The target is a DUF3293 domain-containing protein from Lewinella sp. 4G2.

Target sequence: MAHSGRKGTESQTMHLPGVAPAFHPALHREYCASVYVCHNFRLRSGSPNASFTDWIAARGYSSYAFLTAYNPYSNRQLSRADNLALAQVLRNRIKDLAIDAVPAAAVDVTGTWPEEVGLMLLGVDLGTALQLGREFQQNAILYGKTGNAAAVLWCECRLPSPI

Starting minibinder sequence: MDIYEYYEKIKKQYKKLKKSPKSDSKIKEEFETLFKQTQKILDEYKDDEDNPDVLKAKVFLDLIEEELEKIKNK

Predicted complex (target, then binder):
């Protein structure tokens, strides 16, 4: 989940190695506007989806997360081939972790984002999903549990100053 | 033409039509045409339903239907 693709001297310093981007309200709003799709299901932040959660319940799961490897930290300079290679790394990683997953995508219905290919992880706990998002240098993931609305959650969400 | 190229064309046409006035009967006709084209392509790929470009095209099929419903309700 990456957009803003802003290029300039200021943007480049914000994405230096070893430092994940902080919460960004404009990006958050755009992530929340996306449609997250797998199989015949359309998922949206802020909306529960009983058909989808019934479907994963039949597979033994009550939680899910959308994760992509596309455009780490909103790096839109990656080619389609580079993004497809990162997607394969993600698929291999999820398989190695024995996490059940299905192919998925995030689609920007406003037409201002590049779409992102990824996986819908099934039965994953929030901590693991956020850690995987950090591993693949993603700003945020979509996460949901049966009975609750799905939410866009930032992988490096930290308290404002040391507590 | 592969499904990725079909998807990109569907997306581009949808965005073009969204910028036009929605109550125009010509715009309704163009959305109907795009719906039929999109459905035909998806029918050809029914055995590849988890292909990411198929998944994305299904989103646009639903979005086209929403636009047609908006026009119908005015």
């Amino acid at each position: 989940m990456a957009h803003s693709g802003r290029k300039g001297t200021e943007s480049q310093t914000m994405h230096l190695p070893g430092v994940a981007p902080a919460f960004h309200p404009a990006l958050h709003r755009e992530y929340c506007a996306s449609v997250y799709v797998c199989h015949n299901f359309r998922l949206r932040s802020g909306s529960p989806n009983a058909s989808f959660t019934d479907w994963i319940a039949a597979r033994g799961y009550s939680s899910y997360a959308f994760l992509t490897a596309y455009n780490p930290y909103s790096n839109r300079q990656l080619s389609r081939a580079d993004n497809l290679a990162l997607a394969q790394v993600l698929r291999n990683r999820i398989k190695d972790l024995a996490i059940d997953a299905v192919p998925a995508a995030a689609v920007d219905v406003t037409g201002t984002w590049p779409e992102e290919v990824g996986l819908m992880l099934l039965g994953v706990d929030l901590g693991t999903a956020l850690q995987l998002g950090r591993e693949f240098q993603q700003n945020a993931i979509l996460y949901g549990k049966t009975g609750n609305a799905a939410a866009v959650l930032w992988c490096e969400c930290r308290l404002p100053s040391p507590i | 033409m592969d499904i990725y190229e079909y998807y990109e064309k569907i997306k581009k046409q949808y965005k073009k039509l969204k910028k036009s006035p929605k109550s125009d009967s010509k715009i309704k006709e163009e959305f109907e045409t795009l719906f039929k084209q999109t459905q035909k392509i998806l029918d050809e790929y029914k055995d590849d339903e988890d292909n990411p470009d198929v998944l994305k095209a299904k989103v646009f099929l639903d979005l086209i239907e929403e636009e047609l419903e908006k026009i119908k309700n005015k």

Every structure and outcome here comes from computational prediction, not from an assay.

The first trial mutates binder Glu66 to Asp, and the modelled interface is essentially unchanged. Neither side chain makes a lasting contact with the target from this position in helix 3, so shortening the acid probably has little to disturb. The starting design remains the baseline, the best design so far, on which each new mutation is made and judged.

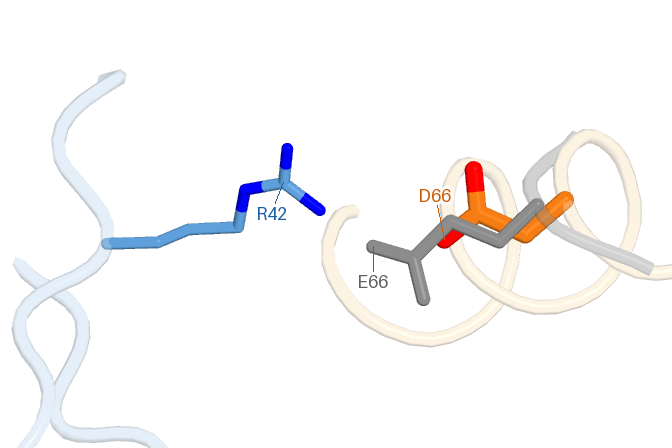
Glu66 to Asp is shown with target Arg42, with the old side chain in gray, the new one in orange and the target in blue, as in all close-ups. These views use one predicted model apiece and draw its polar contacts as dashes; only those that persist from model to model count as bonds in the text.

Binder Leu55 to Ile, also in helix 3, is strongly disfavored by the calculation. Leucine rests against target Val37, Cys38, His39 and Ala104, whereas the isoleucine variant cannot be placed reliably on the target. The two side chains are isomers, but isoleucine branches closer to the backbone and suits a helix less well. This patch may therefore depend on shape as well as hydrophobicity.

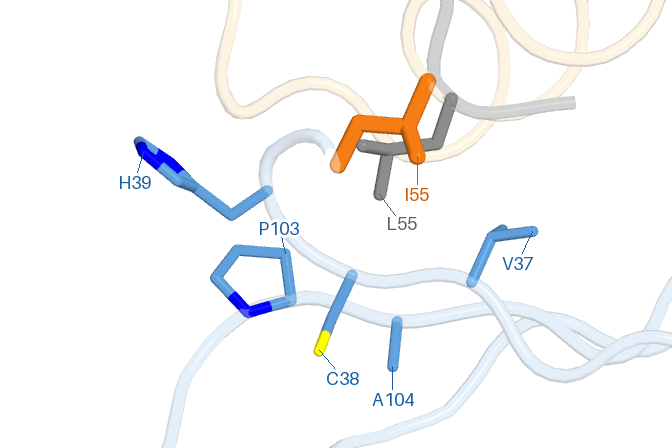
Leu55 to Ile is shown with target Val37, Cys38, His39, Pro103 and Ala104.

With binder Asp50 to Lys, the modelled interface deteriorates sharply. From the loop before helix 3, the aspartate hydrogen-bonds to target His39 and lies against Pro103. The lysine variant has no dependable binding pose. A short carboxylate can accept a hydrogen bond from histidine, and a long, positive side chain is presumably a poor substitute.

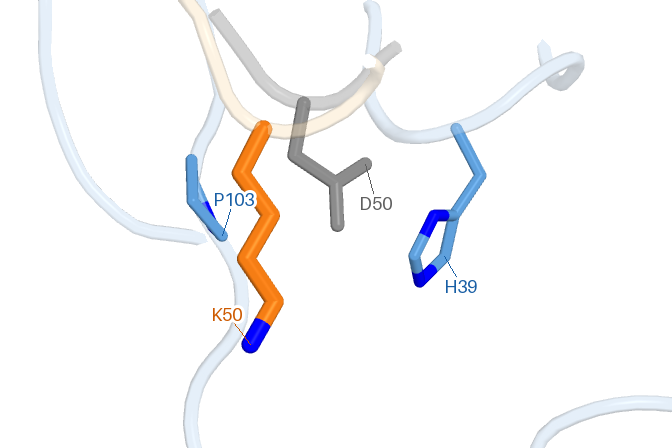
Asp50 to Lys, overlaid on the baseline pose, is shown with target His39 and Pro103.

The next trial changes binder Pro52 to Phe, which the calculation disfavors. Proline sits at the start of helix 3 and touches target Val117; with phenylalanine, the placement of the binder becomes uncertain. The aromatic ring may be too bulky here, or the start of the helix may benefit from proline's rigidity.

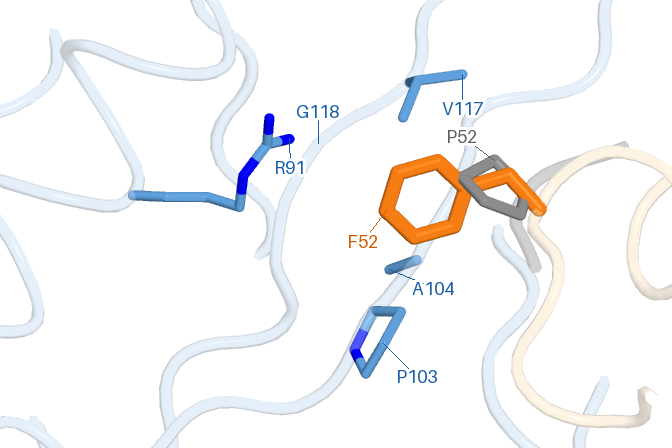
Pro52 to Phe is shown with target Arg91, Pro103, Ala104, Val117 and Gly118.

Binder Glu8 to Tyr and Asp62 to Glu together leave the modelled interface about where it was. In helix 1, Glu8 lies near the like charge of target Glu115, which the tyrosine only grazes. In helix 3, Glu62 retains the aspartate's salt bridge and close contact with target Arg42. Keeping the negative charge plausibly explains this tolerance, although the two mutations could have offsetting effects. Neither is carried forward.

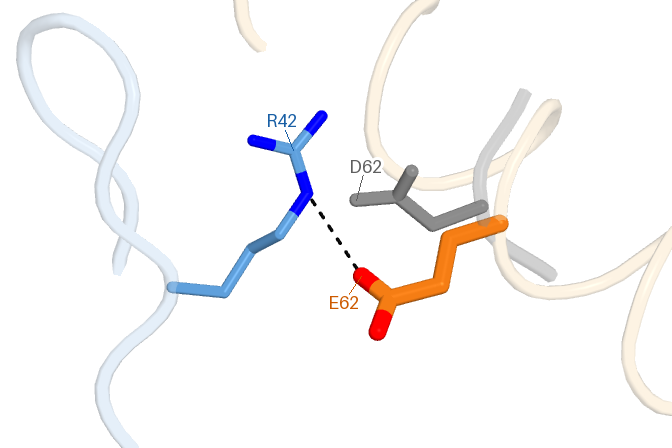
Asp62 to Glu is shown with target Arg42.

When binder Lys15 is changed to Ile, the modelled interface improves. This helix 1 lysine touches target Gly111 and hydrogen-bonds to its backbone; isoleucine gives up the bond and rests against Thr110. Elsewhere, binder Val59 gains contact with target Arg42, while binder Leu55 loses Ala104. A compact nonpolar side chain may fit this target loop better than a flexible, charged one whose hydrogen bond competes with water. The Ile15 variant becomes the baseline.

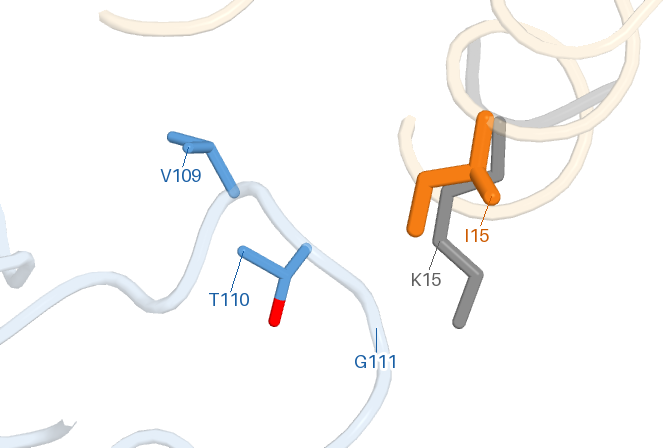
Lys15 to Ile is shown with target Val109, Thr110 and Gly111.

The following trial combines binder Phe60 to Leu with Leu63 to Ala, and the modelled interface improves greatly. Both lie in helix 3. In the baseline, Phe60 touches target Val107 and Val109, whereas Leu60 only brushes Val109. Ala63 keeps the contact that Leu63 makes with Val109.

Binder Lys11 and Tyr14 now also reach Val109, and Leu55 regains target Ala104. In exchange, binder Asp53 loses a salt bridge to target Arg80, Lys56 loses Ala105 and Val59 loses Arg42. The smaller side chains may give helix 1 room to settle against the loop carrying Val109, though the gain cannot be assigned to either mutation alone. Both join Ile15 in the baseline.

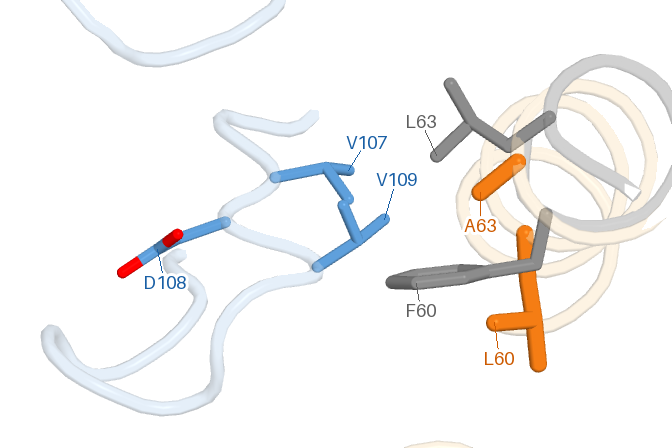
Phe60 to Leu and Leu63 to Ala are shown with target Val107, Asp108 and Val109.

The calculation strongly disfavors binder Lys56 to Phe. From helix 3, the lysine lies along target Val107 and Glu115; phenylalanine touches Ala105 and Glu115 instead. Binder Asp53 recovers its salt bridge to target Arg80, but Leu55 trades His39 for Ala105, and the backbone of binder Lys58 loses a hydrogen bond to target Arg42. A rigid ring may displace the helix, and it offers no positive charge to complement Glu115.

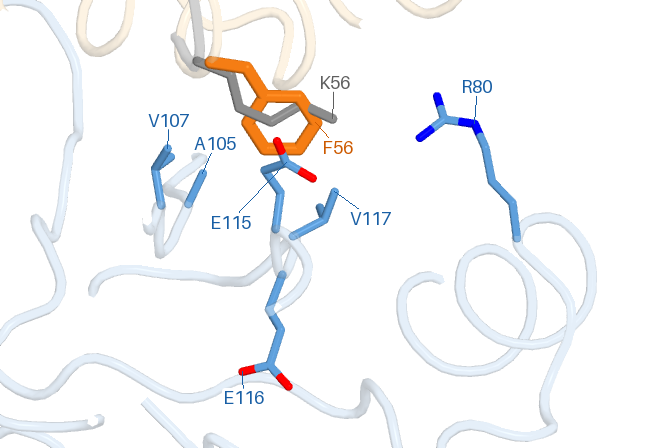
Lys56 to Phe is shown with target Arg80, Ala105, Val107, Glu115, Glu116 and Val117.

Mutating binder Lys18 to Arg makes no appreciable difference to the modelled interface. The helix 1 lysine has no persistent partner on the target, and arginine makes only glancing contact with Thr110. Exchanging one positive side chain for another at the rim seems to matter little, and the baseline keeps Lys18.

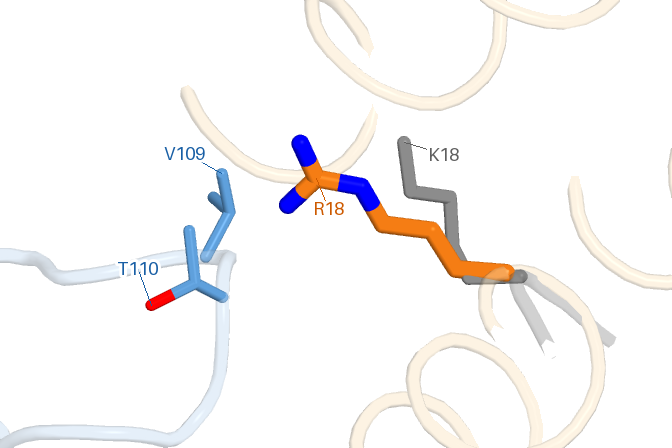
Lys18 to Arg is shown with target Val109 and Thr110.

Binder Glu8 to Lys causes the modelled interface to deteriorate. The mutation removes the like-charge pairing with target Glu115, but the lysine forms no steady contact of its own. Binder Lys11, Lys56 and Leu60 gain contacts with target Glu115, Ala105 and Val109, respectively. Meanwhile, binder Leu55 loses target Pro103, and Lys58 loses its hydrogen bonds to His39 and Arg42. These distant losses may matter, but the local contacts do not explain them. Reversing an apparently repulsive charge does not guarantee a new salt bridge.

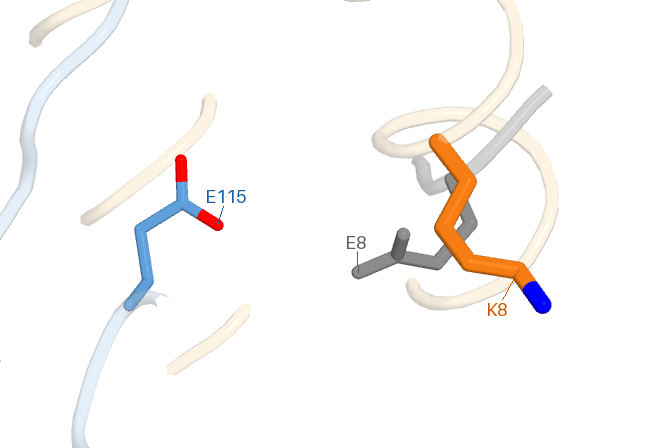
Glu8 to Lys is shown with target Glu115.

The pair of binder mutations Lys11 to Asn and Ile15 to Asn is heavily disfavored by the calculation. In the baseline, Lys11 hydrogen-bonds to the backbone of target Asp108, leans on Val109 and forms a salt bridge with Glu115, while Ile15 covers Thr110 and Gly111. The double variant yields no trustworthy pose. Asparagine lacks lysine's reach and charge as well as isoleucine's nonpolar surface, so either mutation could loosen the hold of helix 1 on this loop.

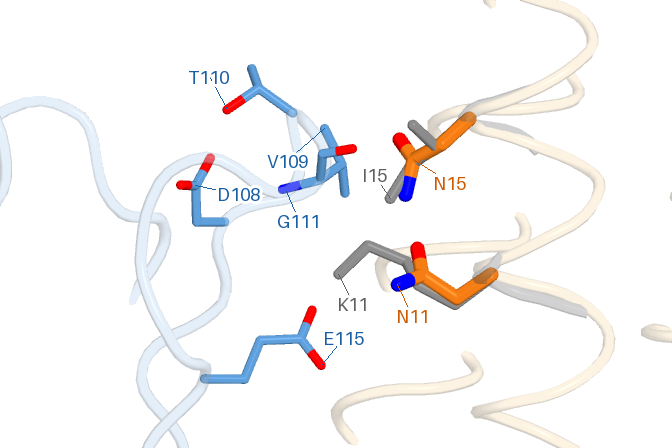
Lys11 to Asn and Ile15 to Asn, overlaid on the baseline pose, are shown with target Asp108, Val109, Thr110, Gly111 and Glu115.

Changing binder Pro52 to Met makes the modelled interface deteriorate markedly. Methionine keeps proline's contact with target Val117 and adds Pro103 and Ala104, and binder Lys56 gains a salt bridge to target Glu115. However, binder Asp50 loses its hydrogen bond to target His39, and binder Lys11 loses both Asp108 and Val109. Taken with the phenylalanine result, this suggests that a small, rigid residue here helps seat the binder, and that extra local contact can come at a cost elsewhere.

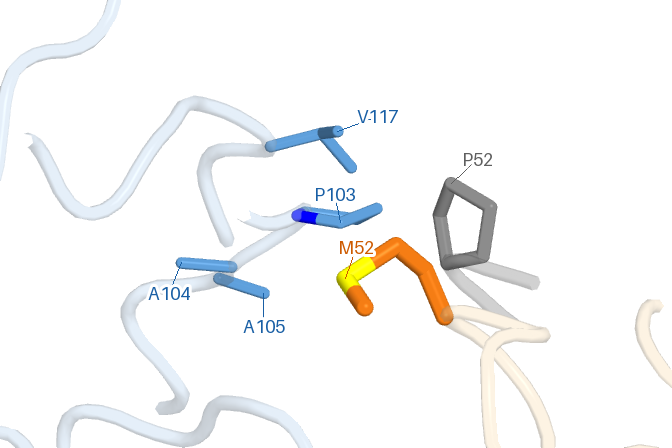
Pro52 to Met is shown with target Pro103, Ala104, Ala105 and Val117.

Another trial joins binder Lys56 to Phe with Lys58 to Leu, and the calculation disfavors it by a wide margin. Phe56 this time keeps target Val107 and Glu115 while adding Ala105. Lys58, in helix 3, hydrogen-bonds to target Asn40 and the backbone of His39, and through its own backbone to Arg42; leucine merely skims His39 and Arg42. Binder Asp53 again pairs with target Arg80, and Leu55 gains Ala105 but loses His39 and Pro103. The recurring shift of Leu55 supports the idea that Phe56 displaces the helix. Because Phe56 alone is already strongly disfavored, the contribution of Leu58 remains unclear.

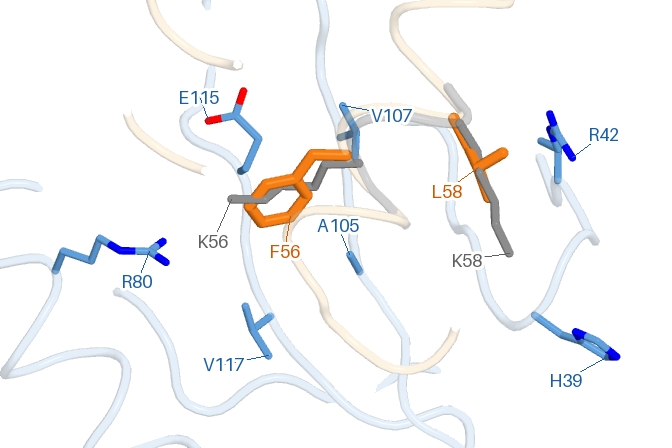
Lys56 to Phe and Lys58 to Leu are shown with target His39, Arg42, Arg80, Ala105, Val107, Glu115 and Val117.

With binder Ile27 to Lys and Lys58 to Leu, the modelled interface deteriorates. Position 27, in helix 2, has no regular target contact before or after. Leu58 replaces the lysine's hydrogen bonds with faint contacts to target His39, Asn40 and Arg42. Binder Asp50 also loses its bond to His39, although Lys11 gains contact with target Glu115. The missing hydrogen bonds are a plausible cause, but Lys27 could also disturb the binder's own fold.

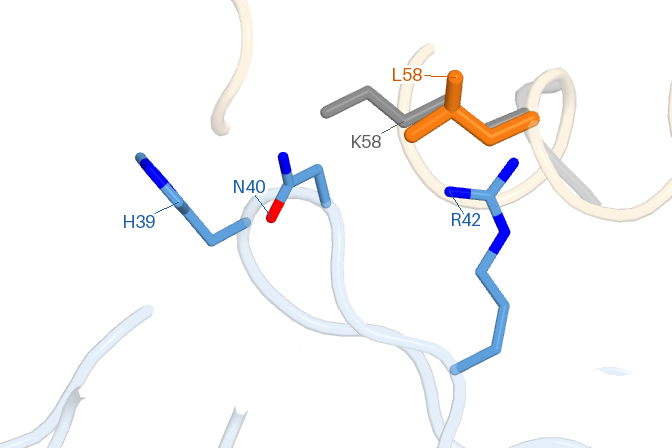
Lys58 to Leu is shown with target His39, Asn40 and Arg42.

Binder Tyr7 to Lys, in helix 1, is strongly disfavored by the calculation. Tyrosine both lies against target Glu115 and hydrogen-bonds to it, while lysine forms a salt bridge with the same residue. Binder Lys56 gains target Ala105, but Lys11 and Ala63 both lose Val109, and Leu55 loses Pro103. The ring may brace the surrounding interface in a way that a flexible charge pair cannot.

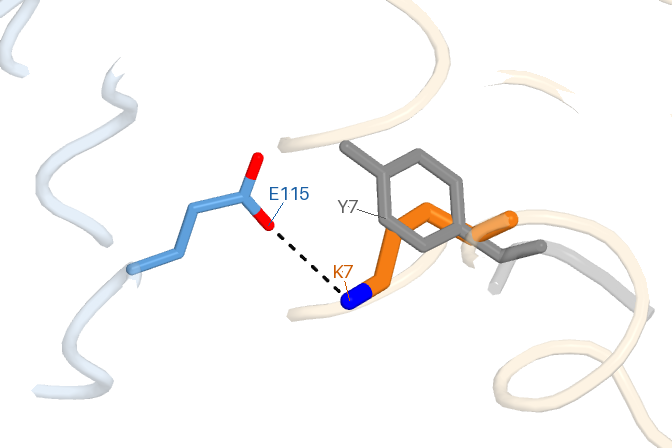
Tyr7 to Lys is shown with target Glu115.

On mutating binder Asp62 to Leu, the modelled interface deteriorates substantially. Leucine still touches target Arg42 but cannot form the aspartate's salt bridge. The hydrogen bonds from binder Asp50 to target His39 and from the Lys58 backbone to Arg42 also disappear, while binder Lys11 and Lys56 gain interactions with target Glu115. Since glutamate is tolerated here in the earlier double mutant, negative charge appears to matter more than exact length.

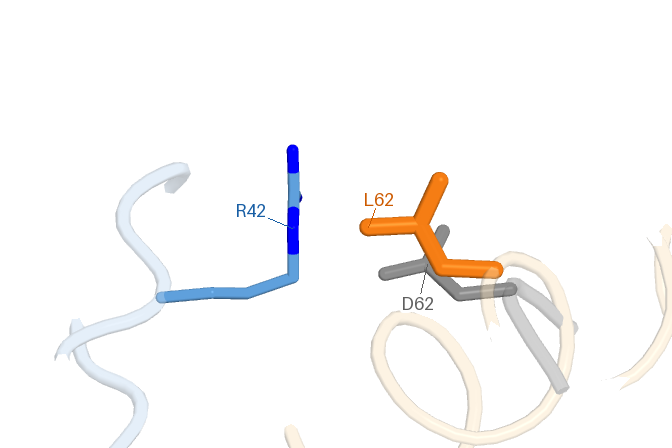
Asp62 to Leu is shown with target Arg42.

The best design overall carries Lys15 to Ile, Phe60 to Leu and Leu63 to Ala. The calculation strongly favors it over the starting design, and its interface is predicted with confidence.

Final minibinder sequence: MDIYEYYEKIKKQYIKLKKSPKSDSKIKEEFETLFKQTQKILDEYKDDEDNPDVLKAKVLLDAIEEELEKIKNK

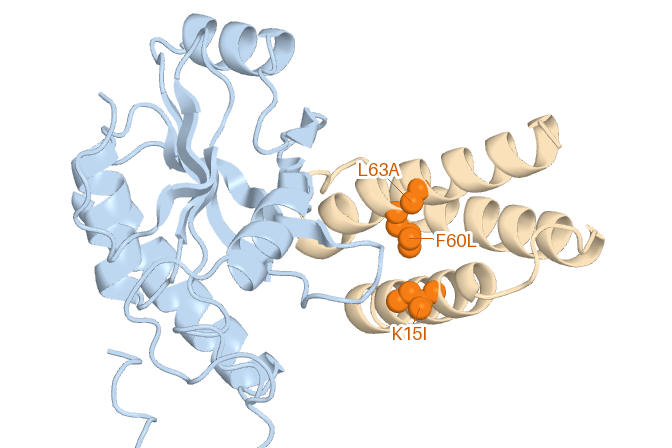
The whole final complex is shown with the target in pale blue, the binder in pale orange and the side chains that differ from the start as orange spheres.

Against this target, the predictions favor a nonpolar center on helix 3 with matched polar contacts around it. Binder Leu55 covers the patch around target Val37, His39 and Ala104, and proline suits position 52 beside target Val117. Binder Val59, though never varied, lies against target Val35, Val37 and Val107. At the polar edge, the predictions favor Asp50 facing target His39, an acid at binder position 62 facing Arg42 and, less certainly, Lys58 to hydrogen-bond with His39 and Asn40.

Along the target loop from Asp108 to Gly111, they favor a nonpolar binder residue such as Ile15, and the smaller pair Leu60 and Ala63 near Val109. Target Glu115 is best served by binder Tyr7 and Lys56 and probably by the long, positive Lys11, while binder positions 18 and 66 accept conservative changes. The predictions argue against isoleucine at binder position 55, large side chains at 52, phenylalanine at 56, lysine at 7, 8 or 50, paired asparagines at 11 and 15, and a nonpolar residue in place of the acid at 62.